# Minibinder design review: a CsbD-like helical surface

A lone valine, set among alanines, stands out at the binding site of this target, a CsbD-like domain-containing protein from the Terrabacteria group. The binder is a helical minibinder of 88 residues. Every structure and outcome here is computed, and none rests on a binding measurement.

Target sequence: MSENSGLNKKLDGAVDKAAGKAKEALGKATGDKSTERDGKKDQLKGGAKKTVGNAQQNLEDTNRH

Starting binder: SRERDDRLGRRPASIFAEVALEGKRTGNESFIKIVEDVGFEDIYERPYLDPKEKLRLGIERFLNLADKHPKLKKFAERMREILRELEA

This is the structural model for those sequences.
Amino acid sequence: MSENSGLNKKLDGAVDKAAGKAKEALGKATGDKSTERDGKKDQLKGGAKKTVGNAQQNLEDTNRH
Amino acid sequence: SRERDDRLGRRPASIFAEVALEGKRTGNESFIKIVEDVGFEDIYERPYLDPKEKLRLGIERFLNLADKHPKLKKFAERMREILRELEA
């Protein structure tokens, strides 16, 4: 039940990076610029979600005293 | 849902994502690393290979790694189906 904390978020980031990197590589290999861009977007979205999630937790901890 | 060349990359990409998710589900970072290490970067830098050959090489690398892991056998079987379609 409490296993979805920091480890789950780290693994989410790693999954997004790996899947996005594979998608980017497949786009480059097939000459498909759209697929390449989508892979780069997926990598960035994974990073942004990590950053937002960390900021939200910090704000909630600080403000909810 | 069509039989086109760009379909060649969609199914492998989906399977790689599922392998990475299996690593997340089990906490096994090795599966995520396998997806990163299949070497598609190295393959796409080869100017003398066409897209089907690049995809074949990437899938064959994955199969070599996945055959050592029983939990990846179902994904390896799906990749072998794709290889047969590439060779047909």
């Amino acid at each position: 039940m409490s296993e979805n904390s920091g480890l789950n978020k780290k693994l989410d980031g790693a999954v997004d990076k790996a899947a996005g990197k594979a998608k980017e590589a497949l786009g480059k290999a097939t000459g498909d610029k759209s697929t390449e861009r989508d892979g780069k977007k997926d990598q960035l979205k994974g990073g942004a979600k990590k950053t937002v999630g960390n900021a939200q937790q910090n704000l909630e901890d600080t403000n909810r005293h | 849902s069509r039989e086109r060349d760009d379909r060649l990359g969609r199914r492998p990409a989906s399977i790689f994502a599922e392998v990475a998710l299996e690593g997340k589900r089990t906490g096994n970072e090795s599966f995520i690393k396998i997806v990163e290490d299949v070497g598609f970067e190295d393959i796409y830098e080869r100017p003398y290979l066409d897209p089907k050959e690049k995809l074949r090489l990437g899938i064959e690398r994955f199969l070599n790694l996945a055959d050592k892991h029983p939990k990846l056998k179902k994904f390896a079987e799906r990749m072998r189906e794709i290889l047969r379609e590439l060779e047909a």

That valine, target V15, initially lies against binder A20, L21, K24 and I32. Farther along the target helix, binder F16, F40, Y44 and K54 cover the stretch from A22 to A29. All edits are to the binder, and the starting design is the first running best.

## The helical face from target L11 to A29

L21G+E29R ranks worse than the start. Binder L21 originally rests on target V15, and E29 on target L11, but the variant cannot be placed reliably. Glycine removes a nonpolar side chain and tends to loosen helices, which may matter, though the charge reversal could also contribute.

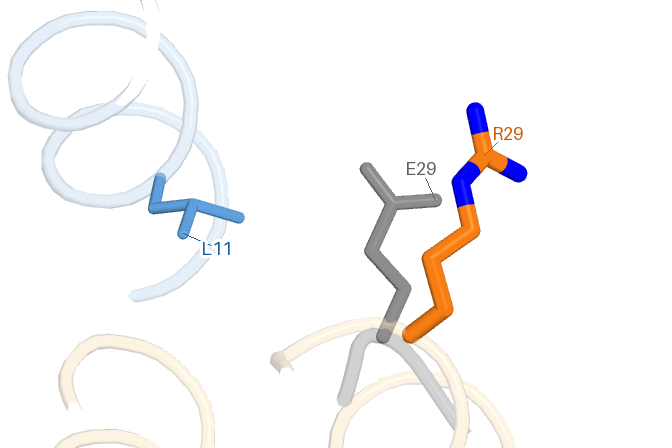
Binder E29R near target L11, overlaid on the earlier pose, with the old side chain gray, the new one orange and target residues blue. Dashes in these pictures mark polar contacts in a single prediction; the text follows the consensus of the predictions, so the two can differ.

G9S+A20M has a negative predicted effect. Binder G9 grazes target L26 and A20 sits against target V15. With both enlarged, no dependable pose emerges, perhaps because the helices approach too closely to admit more bulk.

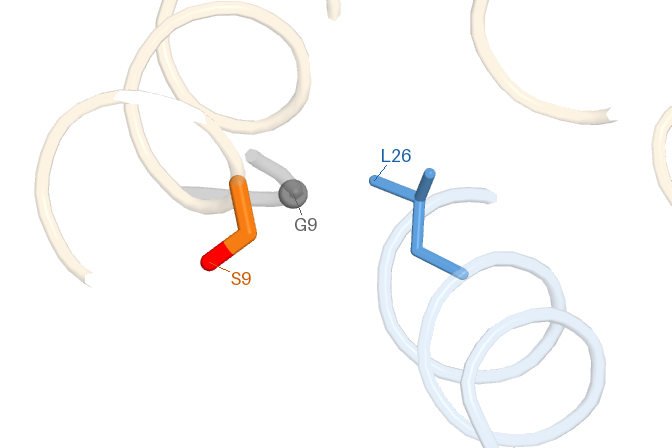
Binder G9S beside target L26, overlaid on the earlier pose.

With I32M+I34V+E36Y, the design ranks worse. Binder I32 normally meets target A14 and V15, E36 meets target A18, and I34 has no lasting target contact. The variant's placement is uncertain, and reshaping two contact residues may spoil the fit of the binder's second helix.

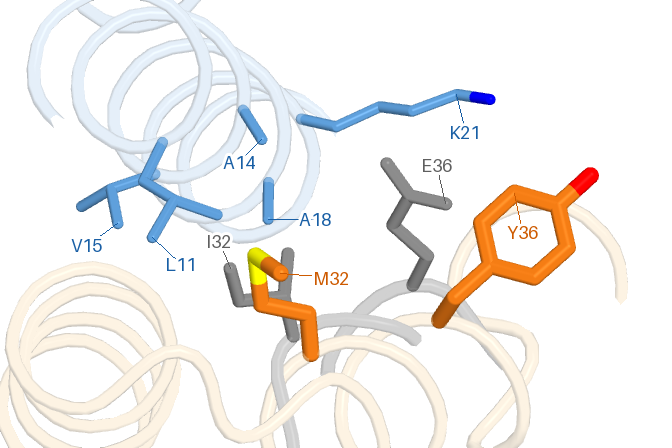
Binder I32M+E36Y on the earlier pose, with target L11, A14, V15, A18 and K21.

F16L+E18R also ranks below the start. Binder F16 covers target A22 beforehand, while E18 has no regular partner on the target. The variant gives no trustworthy pose, so the contacts cannot show whether the smaller side chain or the reversed charge is responsible.

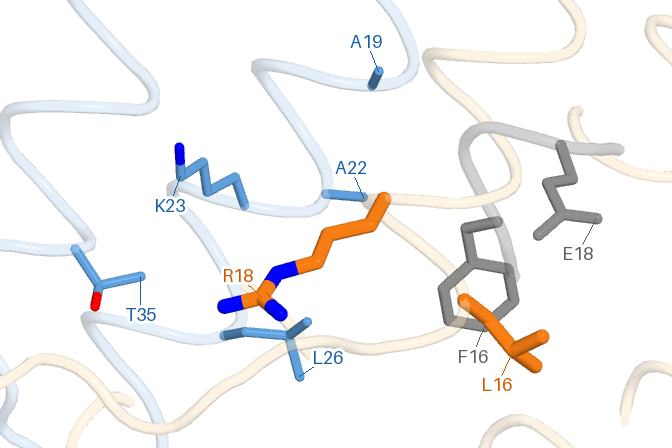
Binder F16L+E18R on the earlier pose, with target A19, A22, K23, L26 and T35.

For Y44A+K54M, the predicted effect is negative. Binder Y44 spans target A25, K28 and A29 in the start, and K54 also touches A29. The new contacts are uncertain, but removing the ring with nothing to fill its place plausibly leaves this patch underpacked.

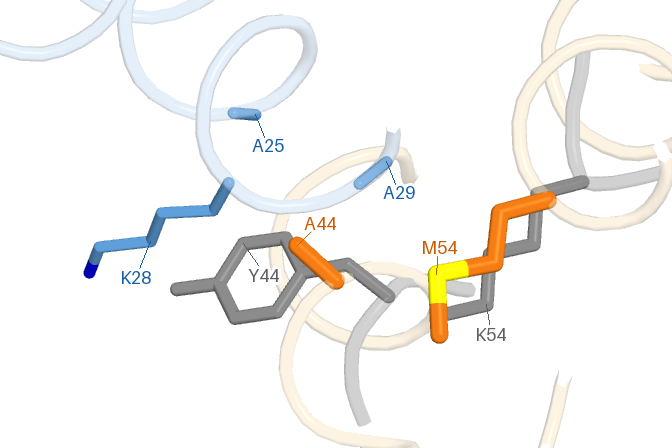
Binder Y44A+K54M with target A25, K28 and A29.

G27F+F40K ranks worse, so the start remains the running best. Both positions lie in binder loops, G27 just reaching target L11 and F40 lying on target A25 and L26. No convincing pose results. A charge on that nonpolar patch could be costly, as could losing a flexible loop glycine.

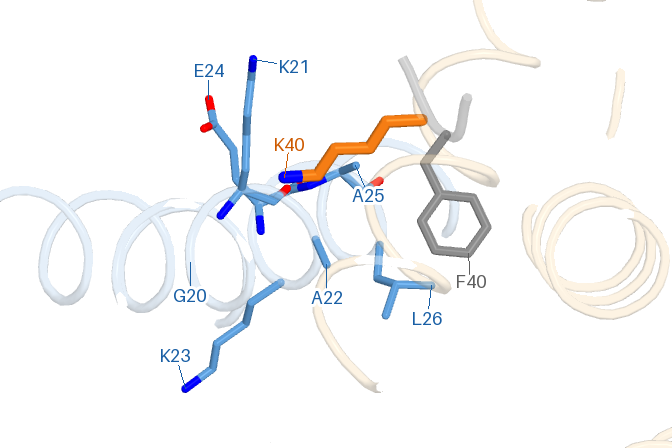
Binder F40K on the earlier pose, beside target residues G20 through L26.

## Target A19 and the surrounding polar contacts

A17Y+E41K+K54I ranks far better and becomes the running best. In the binder's first helix, A17 only brushes target A19, whereas Y17 lies across both V15 and A19. Binder I54 keeps the contact with target A29, and position 41 gives up a marginal one with target K21.

Elsewhere, binder R10 gains a salt bridge to target D32 and a hydrogen bond to T35, binder E36 pairs with target K21, and binder L21 leaves V15. A broad ring covering small nonpolar side chains is a plausible source of the gain, although this variant does not separate the edits.

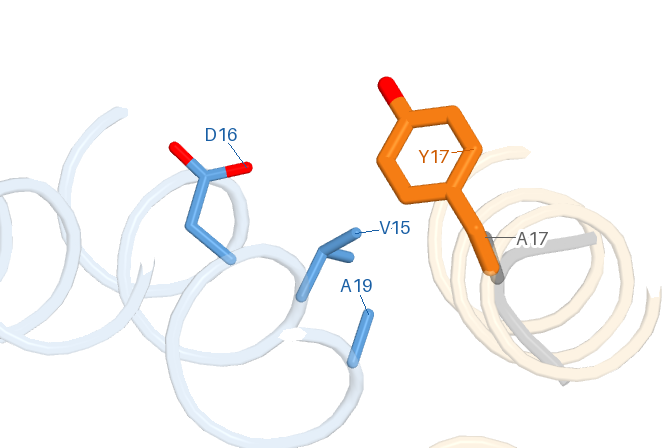
Binder A17Y with target V15, D16 and A19.

R10S+Y44A has a strongly negative predicted effect against this new running best, and its pose is unreliable. Serine is uncharged and probably too short to replace binder R10 at target D32 and T35. Alanine removes the ring lying on target A25 and K28. Either loss could matter.

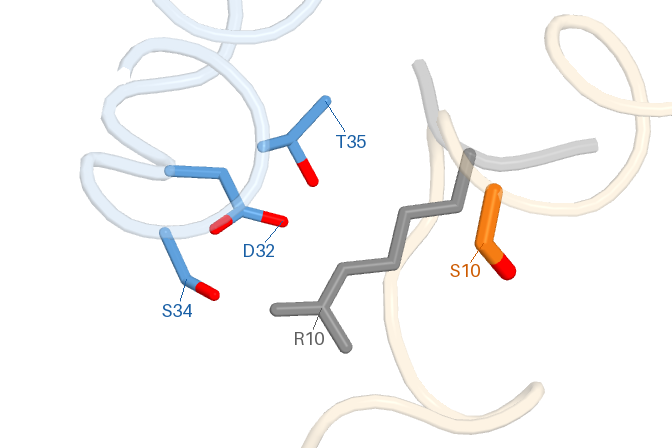
Binder R10S with target D32, S34 and T35.

Y17N+Y44S ranks far worse. The binder tyrosines that cover target V15 and A19, and A25 and K28, both become small polar residues, and the complex is no longer well defined. Such side chains are probably poor substitutes on a largely nonpolar surface.

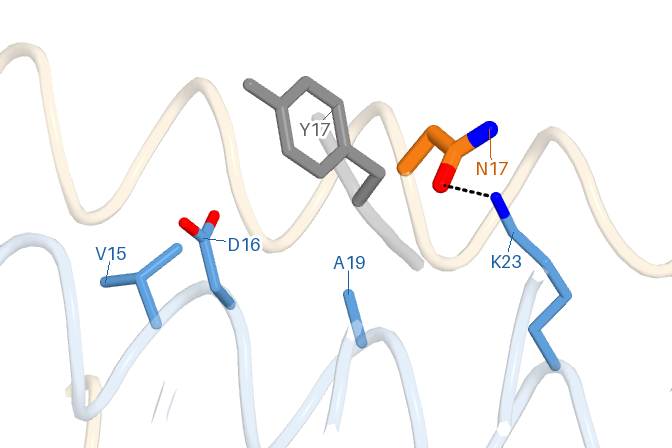
Binder Y17N with target V15, D16, A19 and K23.

The predicted effect of Y17A+I54K is strongly negative. It restores two starting residues, leaving only E41K, and has no reliable placement. Since either lysine or isoleucine at binder position 54 can reach target A29, losing the ring over target V15 and A19 seems the likelier cause.

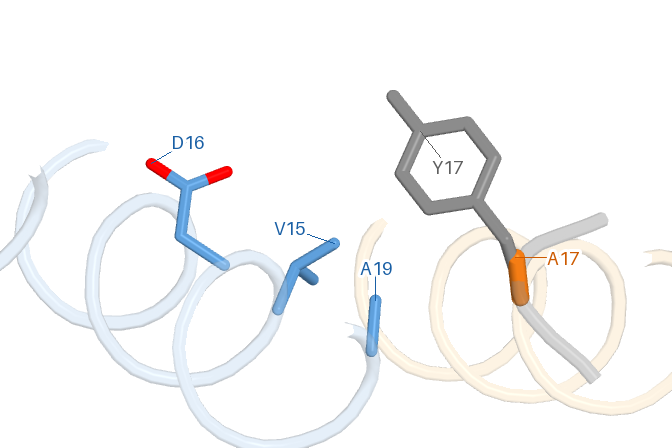
Binder Y17A with target V15, D16 and A19.

D5L+E36Y falls far below the running best. Binder D5 scarcely reaches target T30, while E36 rests on target A18 and forms a salt bridge with K21. The variant's contacts are unresolved. Both variants containing E36Y rank worse, hinting that a bulky ring fits badly here, but neither tests it alone.

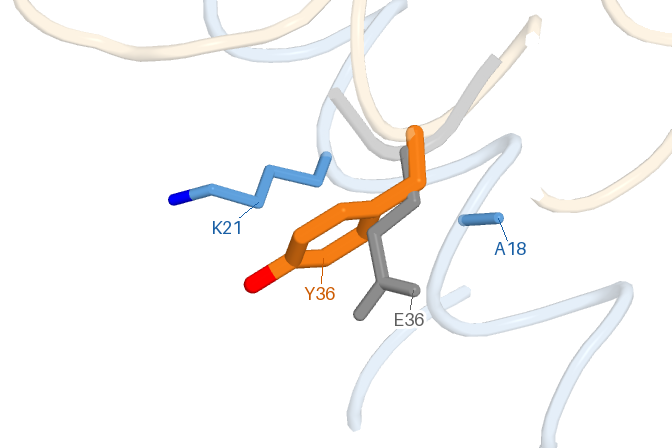
Binder E36Y with target A18 and K21.

## The helix end at target T30

D6K+K41E has a positive predicted effect, and both edits carry forward. Binder D6 only skims target D32, whereas K6 makes a backbone hydrogen bond to target T30. Position 41 returns to glutamate, with no stable target contact in either form. Replacing a negative charge near D32 may help. The gain comes even though binder L8 leaves T30 and binder E36 loses its salt bridge to target K21, so that bridge appears dispensable.

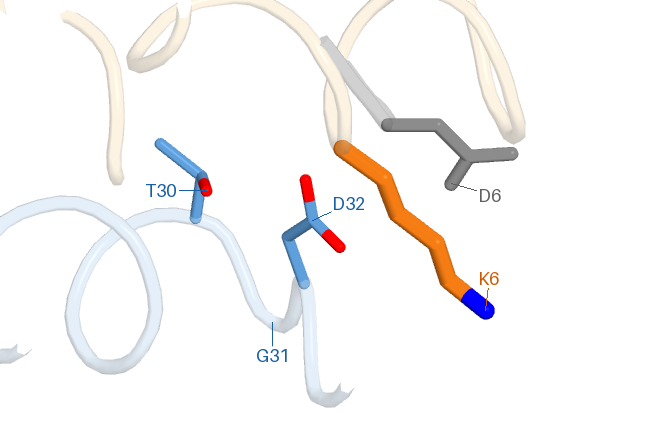
Binder D6K with target T30, G31 and D32.

E29Y+P51S+R78E ranks far worse. Binder Y29 still touches target L11, and position 78 has no persistent target contact before or after. Binder P51 fits against target A29 and T30, but S51 hardly reaches them, and the hydrogen bond from binder K6 to T30 disappears. Loosening at this helix end is one possible explanation, without clearing the other edits.

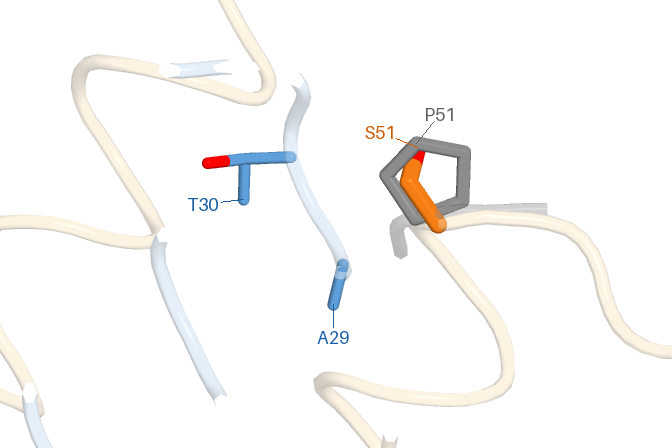
Binder P51S with target A29 and T30.

## The central stretch from target V15 to L26

For G9L+A20I, the predicted effect is large and negative. Binder G9 lies just within reach of target L26 and T30, and A20 meets target V15. The bulkier variant has no credible pose. This echoes G9S+A20M and suggests that at least one of these positions needs to stay small.

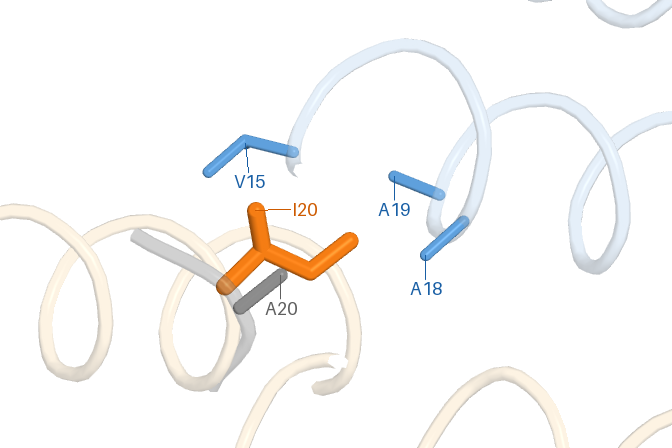
Binder A20I on the earlier pose, with target V15, A18 and A19.

F40M+Y44A leaves the ranking essentially unchanged and is not kept. In the running best, binder F40 only grazes target K21, while Y44 covers target A25 and L26. Afterward, A44 retains A25 and M40 reaches A22, A25 and L26. Flexible methionine may make up for the missing ring, which would explain why Y44A is tolerated here but appears in poorer variants earlier.

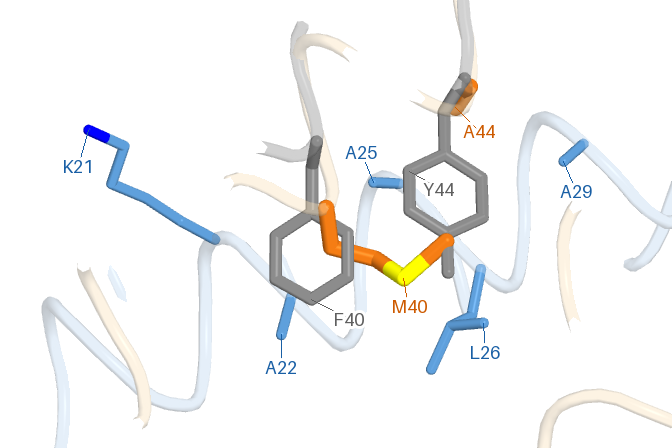
Binder F40M+Y44A with target K21, A22, A25, L26 and A29.

F16L+I54K ranks better and is carried forward. Binder L16 touches target A22 and L26 more lightly than F16 does, K54 keeps the contact with target A29, and binder P51 loses its packing against target T30. These contacts do not explain the improvement. Each edit also occurs in an earlier variant that ranks worse, so the accompanying edits or the background probably matter.

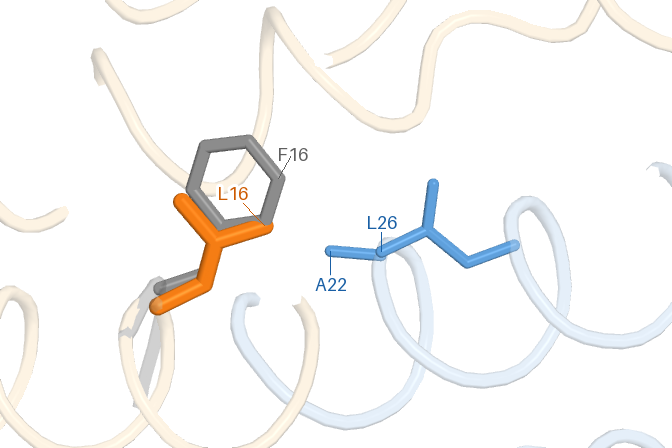
Binder F16L with target A22 and L26.

## The interface as a whole

This last variant is the overall best, ranking far better than the start with a confidently predicted interface. Positions 41 and 54 are back to their starting residues, so the net change is D6K+F16L+A17Y.

Final binder: SRERDKRLGRRPASILYEVALEGKRTGNESFIKIVEDVGFEDIYERPYLDPKEKLRLGIERFLNLADKHPKLKKFAERMREILRELEA

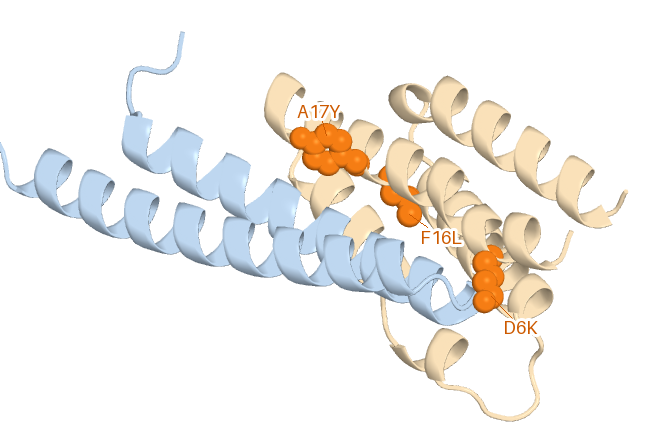
The final complex, with the target pale blue, the binder pale orange and side chains that differ from the start as orange spheres.

The predictions favor broad nonpolar coverage of the target's alanine-rich helix. That means an aromatic ring at binder position 17 over target V15 and A19, supported by binder A20, L21 and I32 around V15 and by V35 and E36 on target A18. Target A25 and L26 appear to need a sizable side chain, supplied by binder Y44 or, about equally well, by M40 alongside A44. Leucine suffices at binder position 16, and either lysine or isoleucine can serve at 54.

At the edges, the favored design uses polar partners: binder K24 with target N8 and D12, binder E45 with target K28, binder R10 with target D32 and T35, and binder K6 in a backbone hydrogen bond with target T30.

The predictions disfavor enlarging binder G9 and A20 together, shrinking Y17, or removing Y44 without replacement packing. Variants carrying R10S, L21G, E36Y, F40K or P51S also rank worse, though each of these cautions comes from edits made in combination.